Biochemist: Which surface does this minibinder cover? The target is a thymidine kinase from an unclassified Bacillota bacterium.

Target sequence: MRSIFFISGVFDSGKTTRLIKIFNDLPMGEAEGFACVKIYNDQQDTVGYALRRLSTNEELMFIYDKRFYDDSFEGHFEYERFVFSKNALRYVSDVIDKALKEPIIKTVFLDEIGTLELNDLGFNDILRKMIRSDKNIYLCINDRHIDDISRKYGINQYHCI

Starting binder: MKKKKKKSKEAELYAKVKEVIKEAQALNKKAKKIVKDNPEFKKDYENLEKAYKELRKAMDDGDIEEMTKTMEDLKKQMEKLEKDVEKAE

Co-folded model of the target and the binder:
Amino acid sequence: MRSIFFISGVFDSGKTTRLIKIFNDLPMGEAEGFACVKIYNDQQDTVGYALRRLSTNEELMFIYDKRFYDDSFEGHFEYERFVFSKNALRYVSDVIDKALKEPIIKTVFLDEIGTLELNDLGFNDILRKMIRSDKNIYLCINDRHIDDISRKYGINQYHCI
Amino acid sequence: MKKKKKKSKEAELYAKVKEVIKEAQALNKKAKKIVKDNPEFKKDYENLEKAYKELRKAMDDGDIEEMTKTMEDLKKQMEKLEKDVEKAE
Repeated sequence: MRSIFFISGVFDSGKTTRLIKIFNDLPMGEAEGFACVKIYNDQQDTVGYALRRLSTNEELMFIYDKRFYDDSFEGHFEYERFVFSKNALRYVSDVIDKALKEPIIKTVFLDEIGTLELNDLGFNDILRKMIRSDKNIYLCINDRHIDDISRKYGINQYHCI
Repeated sequence: MKKKKKKSKEAELYAKVKEVIKEAQALNKKAKKIVKDNPEFKKDYENLEKAYKELRKAMDDGDIEEMTKTMEDLKKQMEKLEKDVEKAE
């Protein structure tokens, strides 16, 4: 029986670091997913976030703070202070959809689950596919969203870690 | 300028490590099936997985010296397993 894990905590509580460590402890080639990692300028300001594909460590820019956005995204949308890459979301969906169909992949990881997904945005569609699959799942979720996320996606049994 | 040169050198190392990780994963995927049919290659397969995990740990720790060392070890294990794959093909 597959398991669903919520890597939980408040904002900036080391959830992404824990997600990466868990991924690295799994058998080689049996997991896939994405971490969301901060990007800094020379002044140590957080200018945005990149998606890191865990299997390859390749990164692509995902989110800019509006203050630092340089119009580099071909397709984008804005949500609060942030500008999001549509191409990055599509890439995540394509990679995870393929992983869900691959029998050798046992575990899938997704970082930064929260308000966007509660509003049917962001990773909403691929998260639904993940939940319907037979894969073990790790999600990084802010503590305040756990109840709402579990209800929305019909997650009746999960482990908070 | 000197600080930028050091950062560029570290960035170059991370790029090399990412490429080696990608190649190791491709080899692992191919080799997993071959090892199932050829148990005599199992030790080389397990050595690849061990070397891969050591490199990933060094990368997470940000240990530049260990990253270099473990990347070279992983390359050696890849060469051994690549020979096994060639024999089975």

Structural biologist: Two binder helices lie across a patch that includes the end of a target helix at F23 to D25, the following loop from L26 to E30, and a strand-and-loop stretch from R52 to E58. E102 and I104 sit nearby in another target loop. All the structures and binding effects here come from computation, not measurement.

Biochemist: What does E to Y at position 49, in the binder's second helix, do?

Structural biologist: The mutant ranks lower. E49 rests against target M28 and hydrogen-bonds to its backbone, whereas with tyrosine the binder cannot be placed reliably. The ring may be too bulky beside this loop.

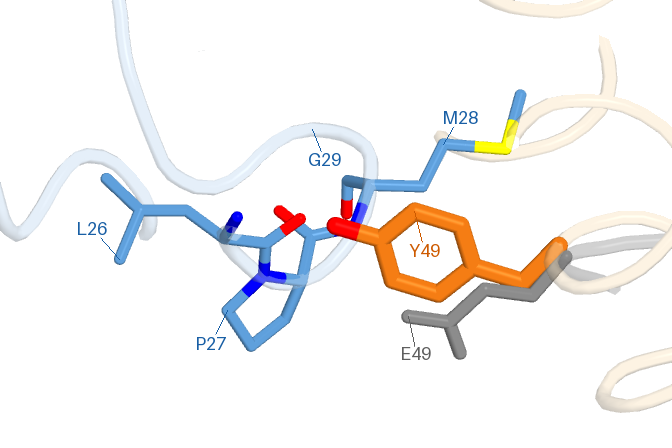
E to Y at position 49, overlaid on the earlier pose near target L26 to G29, with the old side chain gray, the new one orange and target residues blue. The close-ups each come from a single predicted structure, whose polar contacts are dashed; only those that persist from model to model count as bonds in the text.

Biochemist: And K to R at position 53, a turn further along?

Structural biologist: The modelled interface deteriorates. K53 only grazes target N24 to M28, yet arginine leaves the binder's placement uncertain. Such light contacts don't explain the loss.

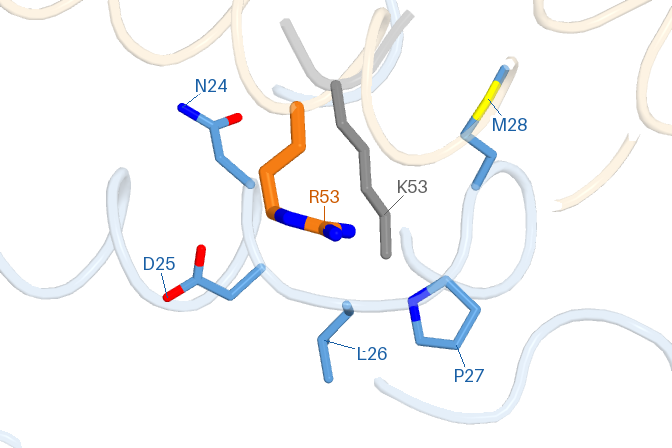
K to R at position 53, with target N24 to M28.

Biochemist: How about E to Q at position 49?

Structural biologist: It ranks about level, so the starting design remains the current lead. Glutamine keeps both the packing and the backbone hydrogen bond at target M28, and binder N28 gains a bond to that backbone too. The negative charge seems dispensable.

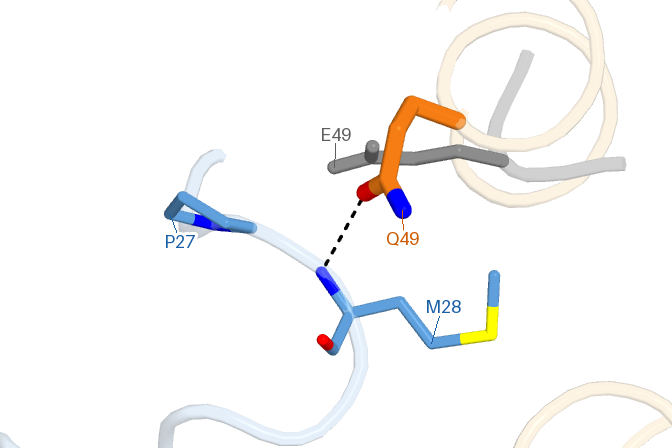
E to Q at position 49, with target P27 and M28.

Biochemist: What about K to M at position 53?

Structural biologist: The modelled interaction gets weaker. Lysine's light touch on the target gives way to an unreliable pose. Methionine has similar reach but no amino group, and since arginine also loses ground, neither length nor charge alone appears sufficient.

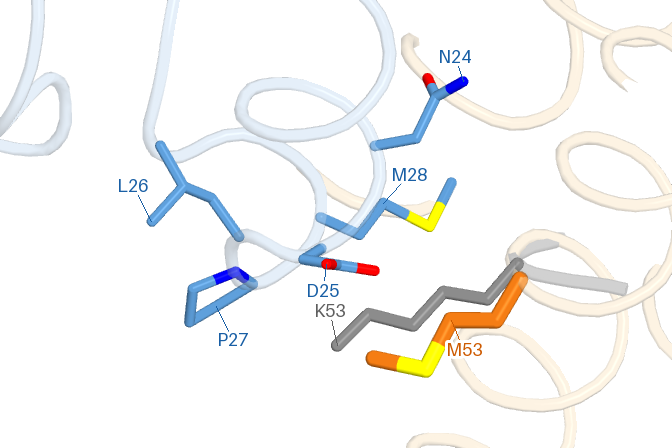
K to M at position 53, overlaid on the earlier pose beside target N24 to M28.

Biochemist: What happens with R to K at position 56, also in the second helix?

Structural biologist: The ranking hardly moves, and the mutation isn't kept. R56 lies against target F23 and N24, hydrogen-bonding to N24 and the L54 backbone. Lysine retains the L54 bond but trades the rest for a bond to target N57. Binder K32, Y52 and K53 gain bonds to the target backbone, while binder K18 leaves N57. The changes seem to cancel.

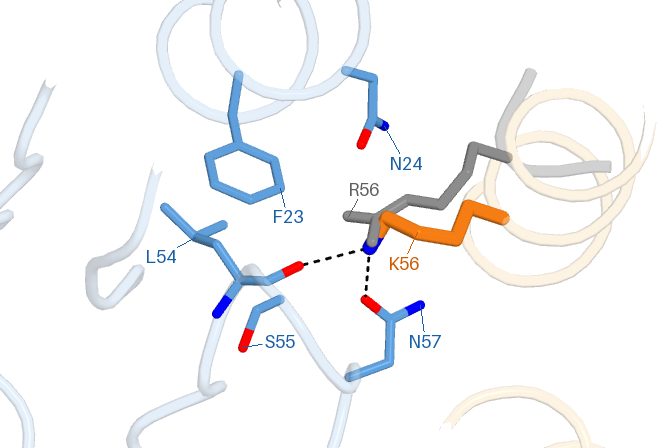
R to K at position 56, with target F23, N24, L54, S55 and N57.

Biochemist: And E to D at position 49?

Structural biologist: The modelled interaction is essentially unchanged, so E49 stays. The shorter aspartate still bonds to the backbone of target M28, though it stops packing there, and binder K22 loses its salt bridge to target E58. A modest polar side chain that reaches this backbone appears to be enough.

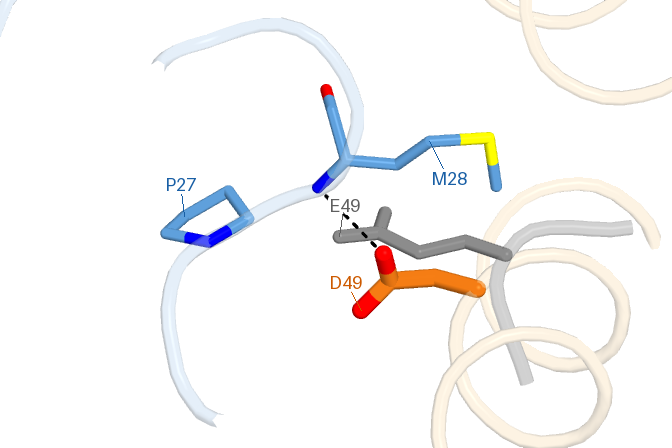
E to D at position 49, with target P27 and M28.

Biochemist: How does Y to A at position 52, in the same helix, fare?

Structural biologist: It ranks lower. The tyrosine lies against target M28, and with alanine no dependable pose emerges. A methyl group probably cannot replace the broad surface that the ring offers the methionine.

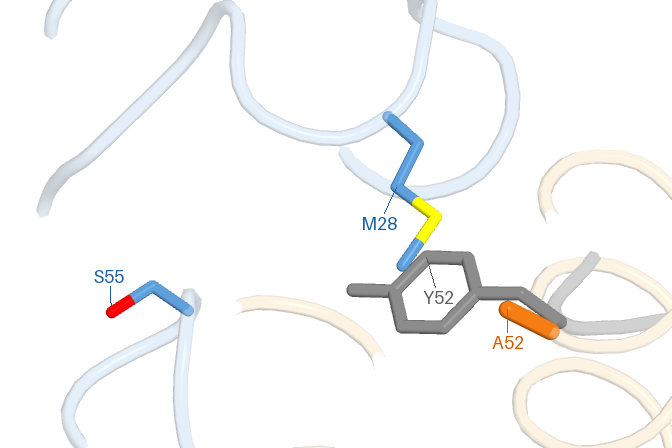
Y to A at position 52, overlaid on the earlier pose near target M28 and S55.

Biochemist: What about K to R at position 32, in the first helix?

Structural biologist: The modelled interface improves, making this mutant the current lead. K32 forms a salt bridge with target E30 and leans on I104. Arginine preserves both and adds a hydrogen bond to the backbone of target M28. Its broad guanidinium group can plausibly serve the acid and the backbone at once.

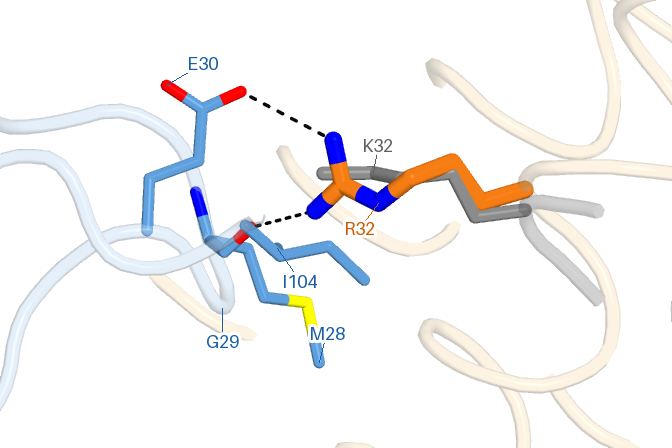
K to R at position 32, with target M28, G29, E30 and I104.

Biochemist: And Q to L at position 25, in that same helix?

Structural biologist: The modelled interaction gets much stronger, and the current lead now carries L25 and R32. Glutamine touches target M28 and S55 and hydrogen-bonds to the S55 backbone. Leucine gives up the bond but nestles against both residues. Binder L48 now meets target M28 as well, binder K29 reaches target I104, and binder R56 bonds to the S55 backbone. I infer that a nonpolar enclosure for the methionine is worth more than the lost bond.

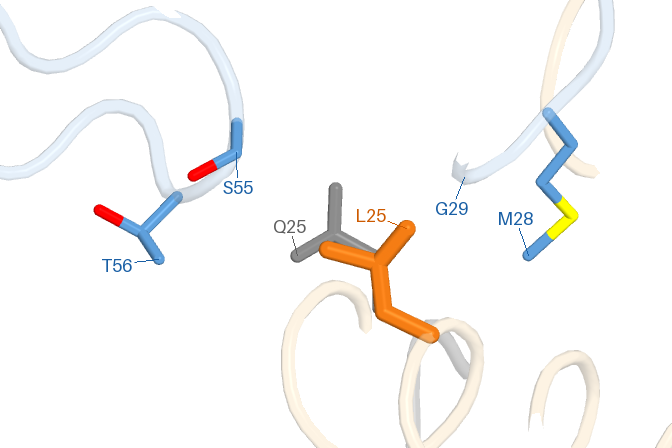
Q to L at position 25, with target M28, G29, S55 and T56.

Biochemist: What does R to D at position 32 do?

Structural biologist: This one ranks below the current lead. Aspartate still touches target I104 but loses the E30 salt bridge and the M28 backbone bond. Binder K29 also leaves I104, though binder I21 gains contact with target T56. A short acid is probably a poor partner for the similarly charged E30.

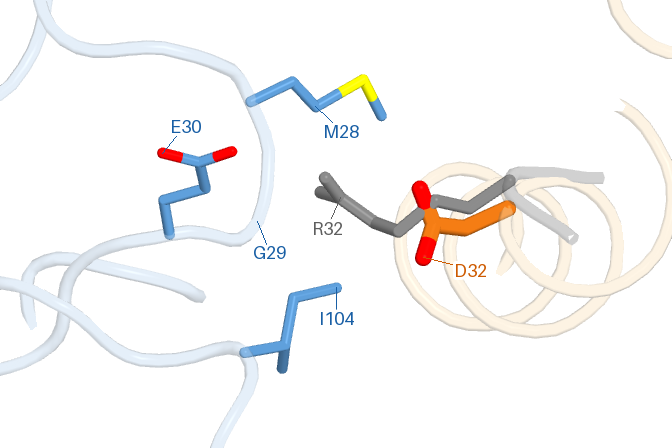
R to D at position 32, with target M28, G29, E30 and I104.

Biochemist: How about R to V at position 56?

Structural biologist: The modelled interface deteriorates. In the current lead, arginine rests on target F23 and hydrogen-bonds to N24, N57 and the backbones of L54 and S55. Valine merely brushes N24. Binder D60 loses its own bond to N24, and gains elsewhere, including a salt bridge from D60 to target R52, don't compensate. The site seems to need a long side chain that donates hydrogen bonds.

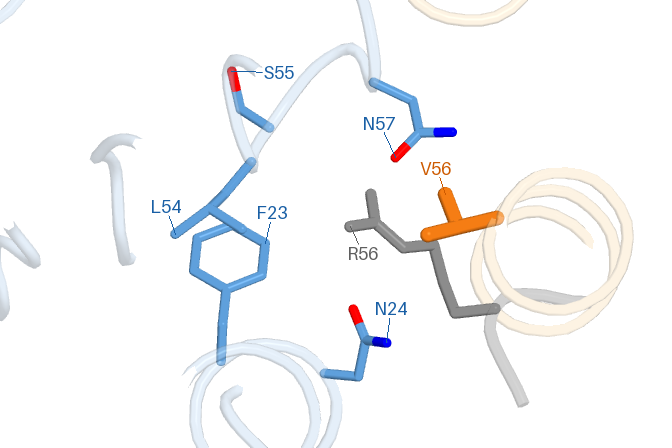
R to V at position 56, with target F23, N24, L54, S55 and N57.

Biochemist: And Y to F at position 52?

Structural biologist: The modelled interaction weakens. Phenylalanine still lies against target M28, but binder E49 and K53 lose their bonds to the backbones of target M28 and L26. The hydroxyl has no hydrogen bond to the target in the current lead, so its role is unclear. It may help position the helix.

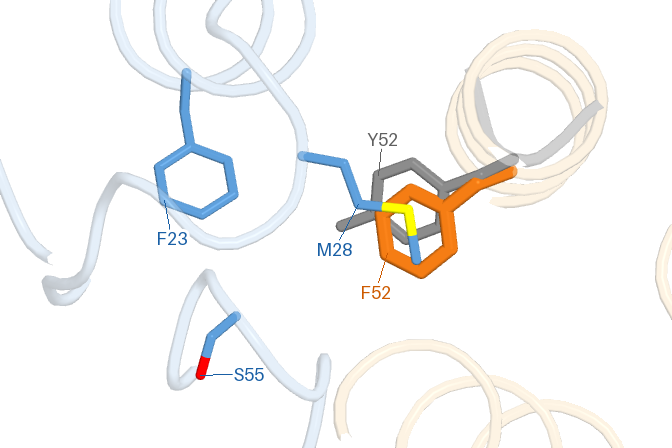
Y to F at position 52, with target F23, M28 and S55.

Biochemist: What happens with K to L at position 22, in the first helix?

Structural biologist: The mutant falls in the ranking. Leucine keeps lysine's contact with target T56 but cannot form its salt bridge to E58, and binder L25 slips off target S55. Charge pairing may matter, although the aspartate mutant at position 49 loses the same bridge without penalty.

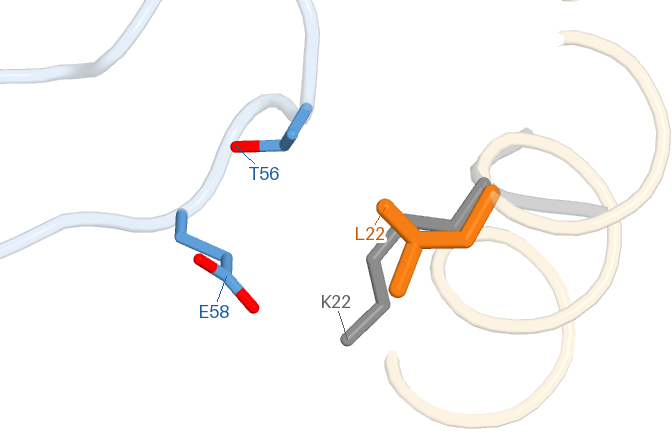
K to L at position 22, with target T56 and E58.

Biochemist: How does L to R at position 25 fare?

Structural biologist: It ranks far lower. Arginine touches target M28 and S55 just as leucine does, but binder L48 loses contact with M28. Likely the charged group is costly to bury and disrupts the nonpolar cluster, which fits leucine's advantage over glutamine too.

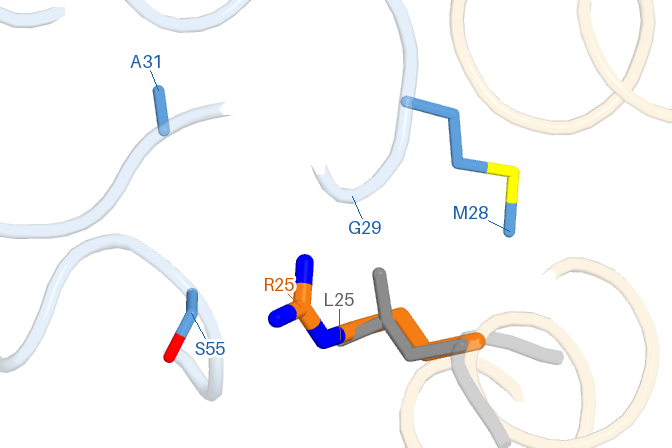
L to R at position 25, with target M28, G29, A31 and S55.

Biochemist: What about K to Q at position 53?

Structural biologist: The modelled interface gets worse. In the current lead, K53 hydrogen-bonds to the backbones of target D25 and L26, while glutamine only skims L26. The bonds from binder E49 to target M28 and from binder D60 to target N24 also disappear. Taken with arginine and methionine, this suggests that lysine's compact charged tip suits the carbonyls at the end of the target helix.

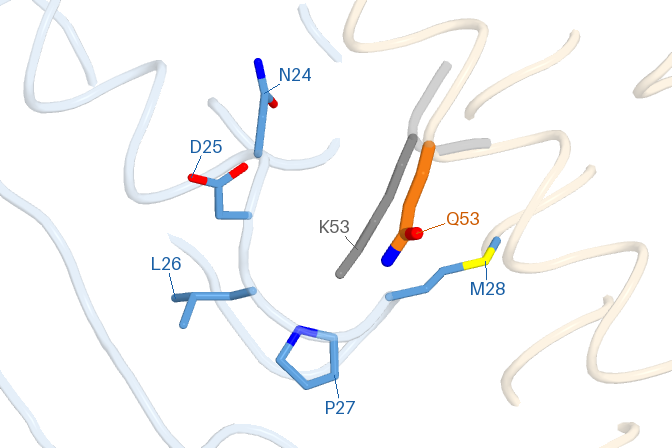
K to Q at position 53, with target N24 to M28.

Biochemist: And R to K at position 56, now alongside L25 and R32?

Structural biologist: The modelled interaction gets stronger, and this mutant becomes the current lead. Lysine keeps arginine's contact with target F23 and its bonds to N24, N57 and the L54 backbone. The bond to the target S55 backbone passes to binder Y52. Binder I21 replaces K22 against target T56, binder K18 shifts from target N57 to E58, and binder K53 loses its bond to target D25. The slimmer tip may let the helices settle better. Since this mutation is neutral in the starting design, its value evidently depends on the surrounding sequence.

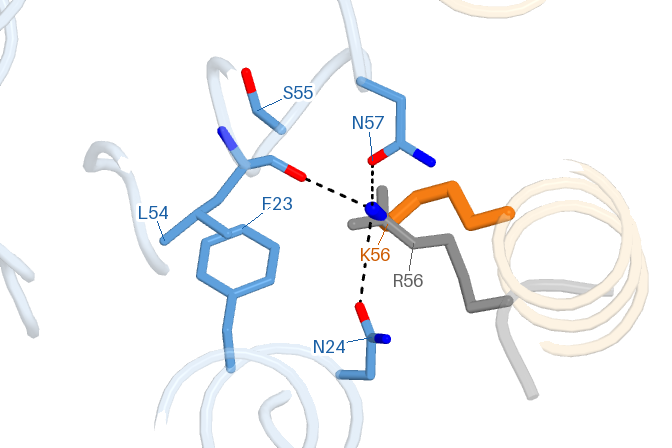
R to K at position 56, with target F23, N24, L54, S55 and N57.

Biochemist: Which design is best overall?

Structural biologist: That one, combining Q to L at position 25, K to R at position 32 and R to K at position 56. It ranks far higher than the start, and its interface is predicted with confidence.

Final binder: MKKKKKKSKEAELYAKVKEVIKEALALNKKARKIVKDNPEFKKDYENLEKAYKELKKAMDDGDIEEMTKTMEDLKKQMEKLEKDVEKAE

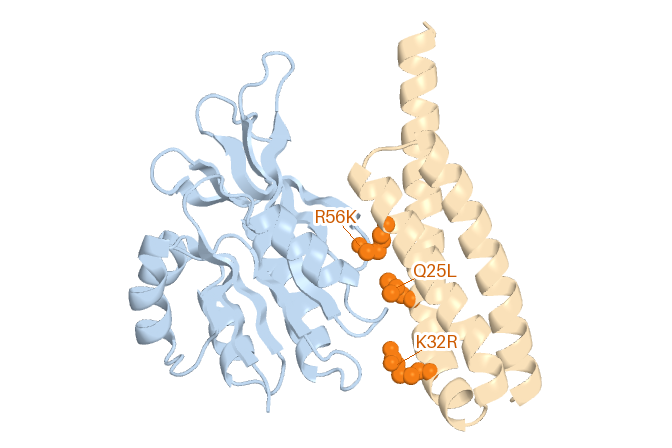
The final complex, with the target pale blue, the binder pale orange and side chains that differ from the start as orange spheres.

Biochemist: So what does this target want from a binder?

Structural biologist: The predictions favor enclosing target M28 with leucine at binder position 25 and tyrosine at 52, supported by L48. Around that center, they favor long, positive side chains: arginine at 32 for target E30 and the M28 backbone, lysine at 22 for target E58, lysine at 53 for the backbone around target L26, and lysine at 56 for target F23, N24, L54 and N57. Position 49 accepts E, Q or D, at least in the starting design, each bonding to the M28 backbone.

They argue against arginine at 25, an acid at 32, tyrosine at 49, valine at 56 and leucine at 22. Even conservative swaps, such as phenylalanine at 52 or arginine at 53, are predicted to weaken binding.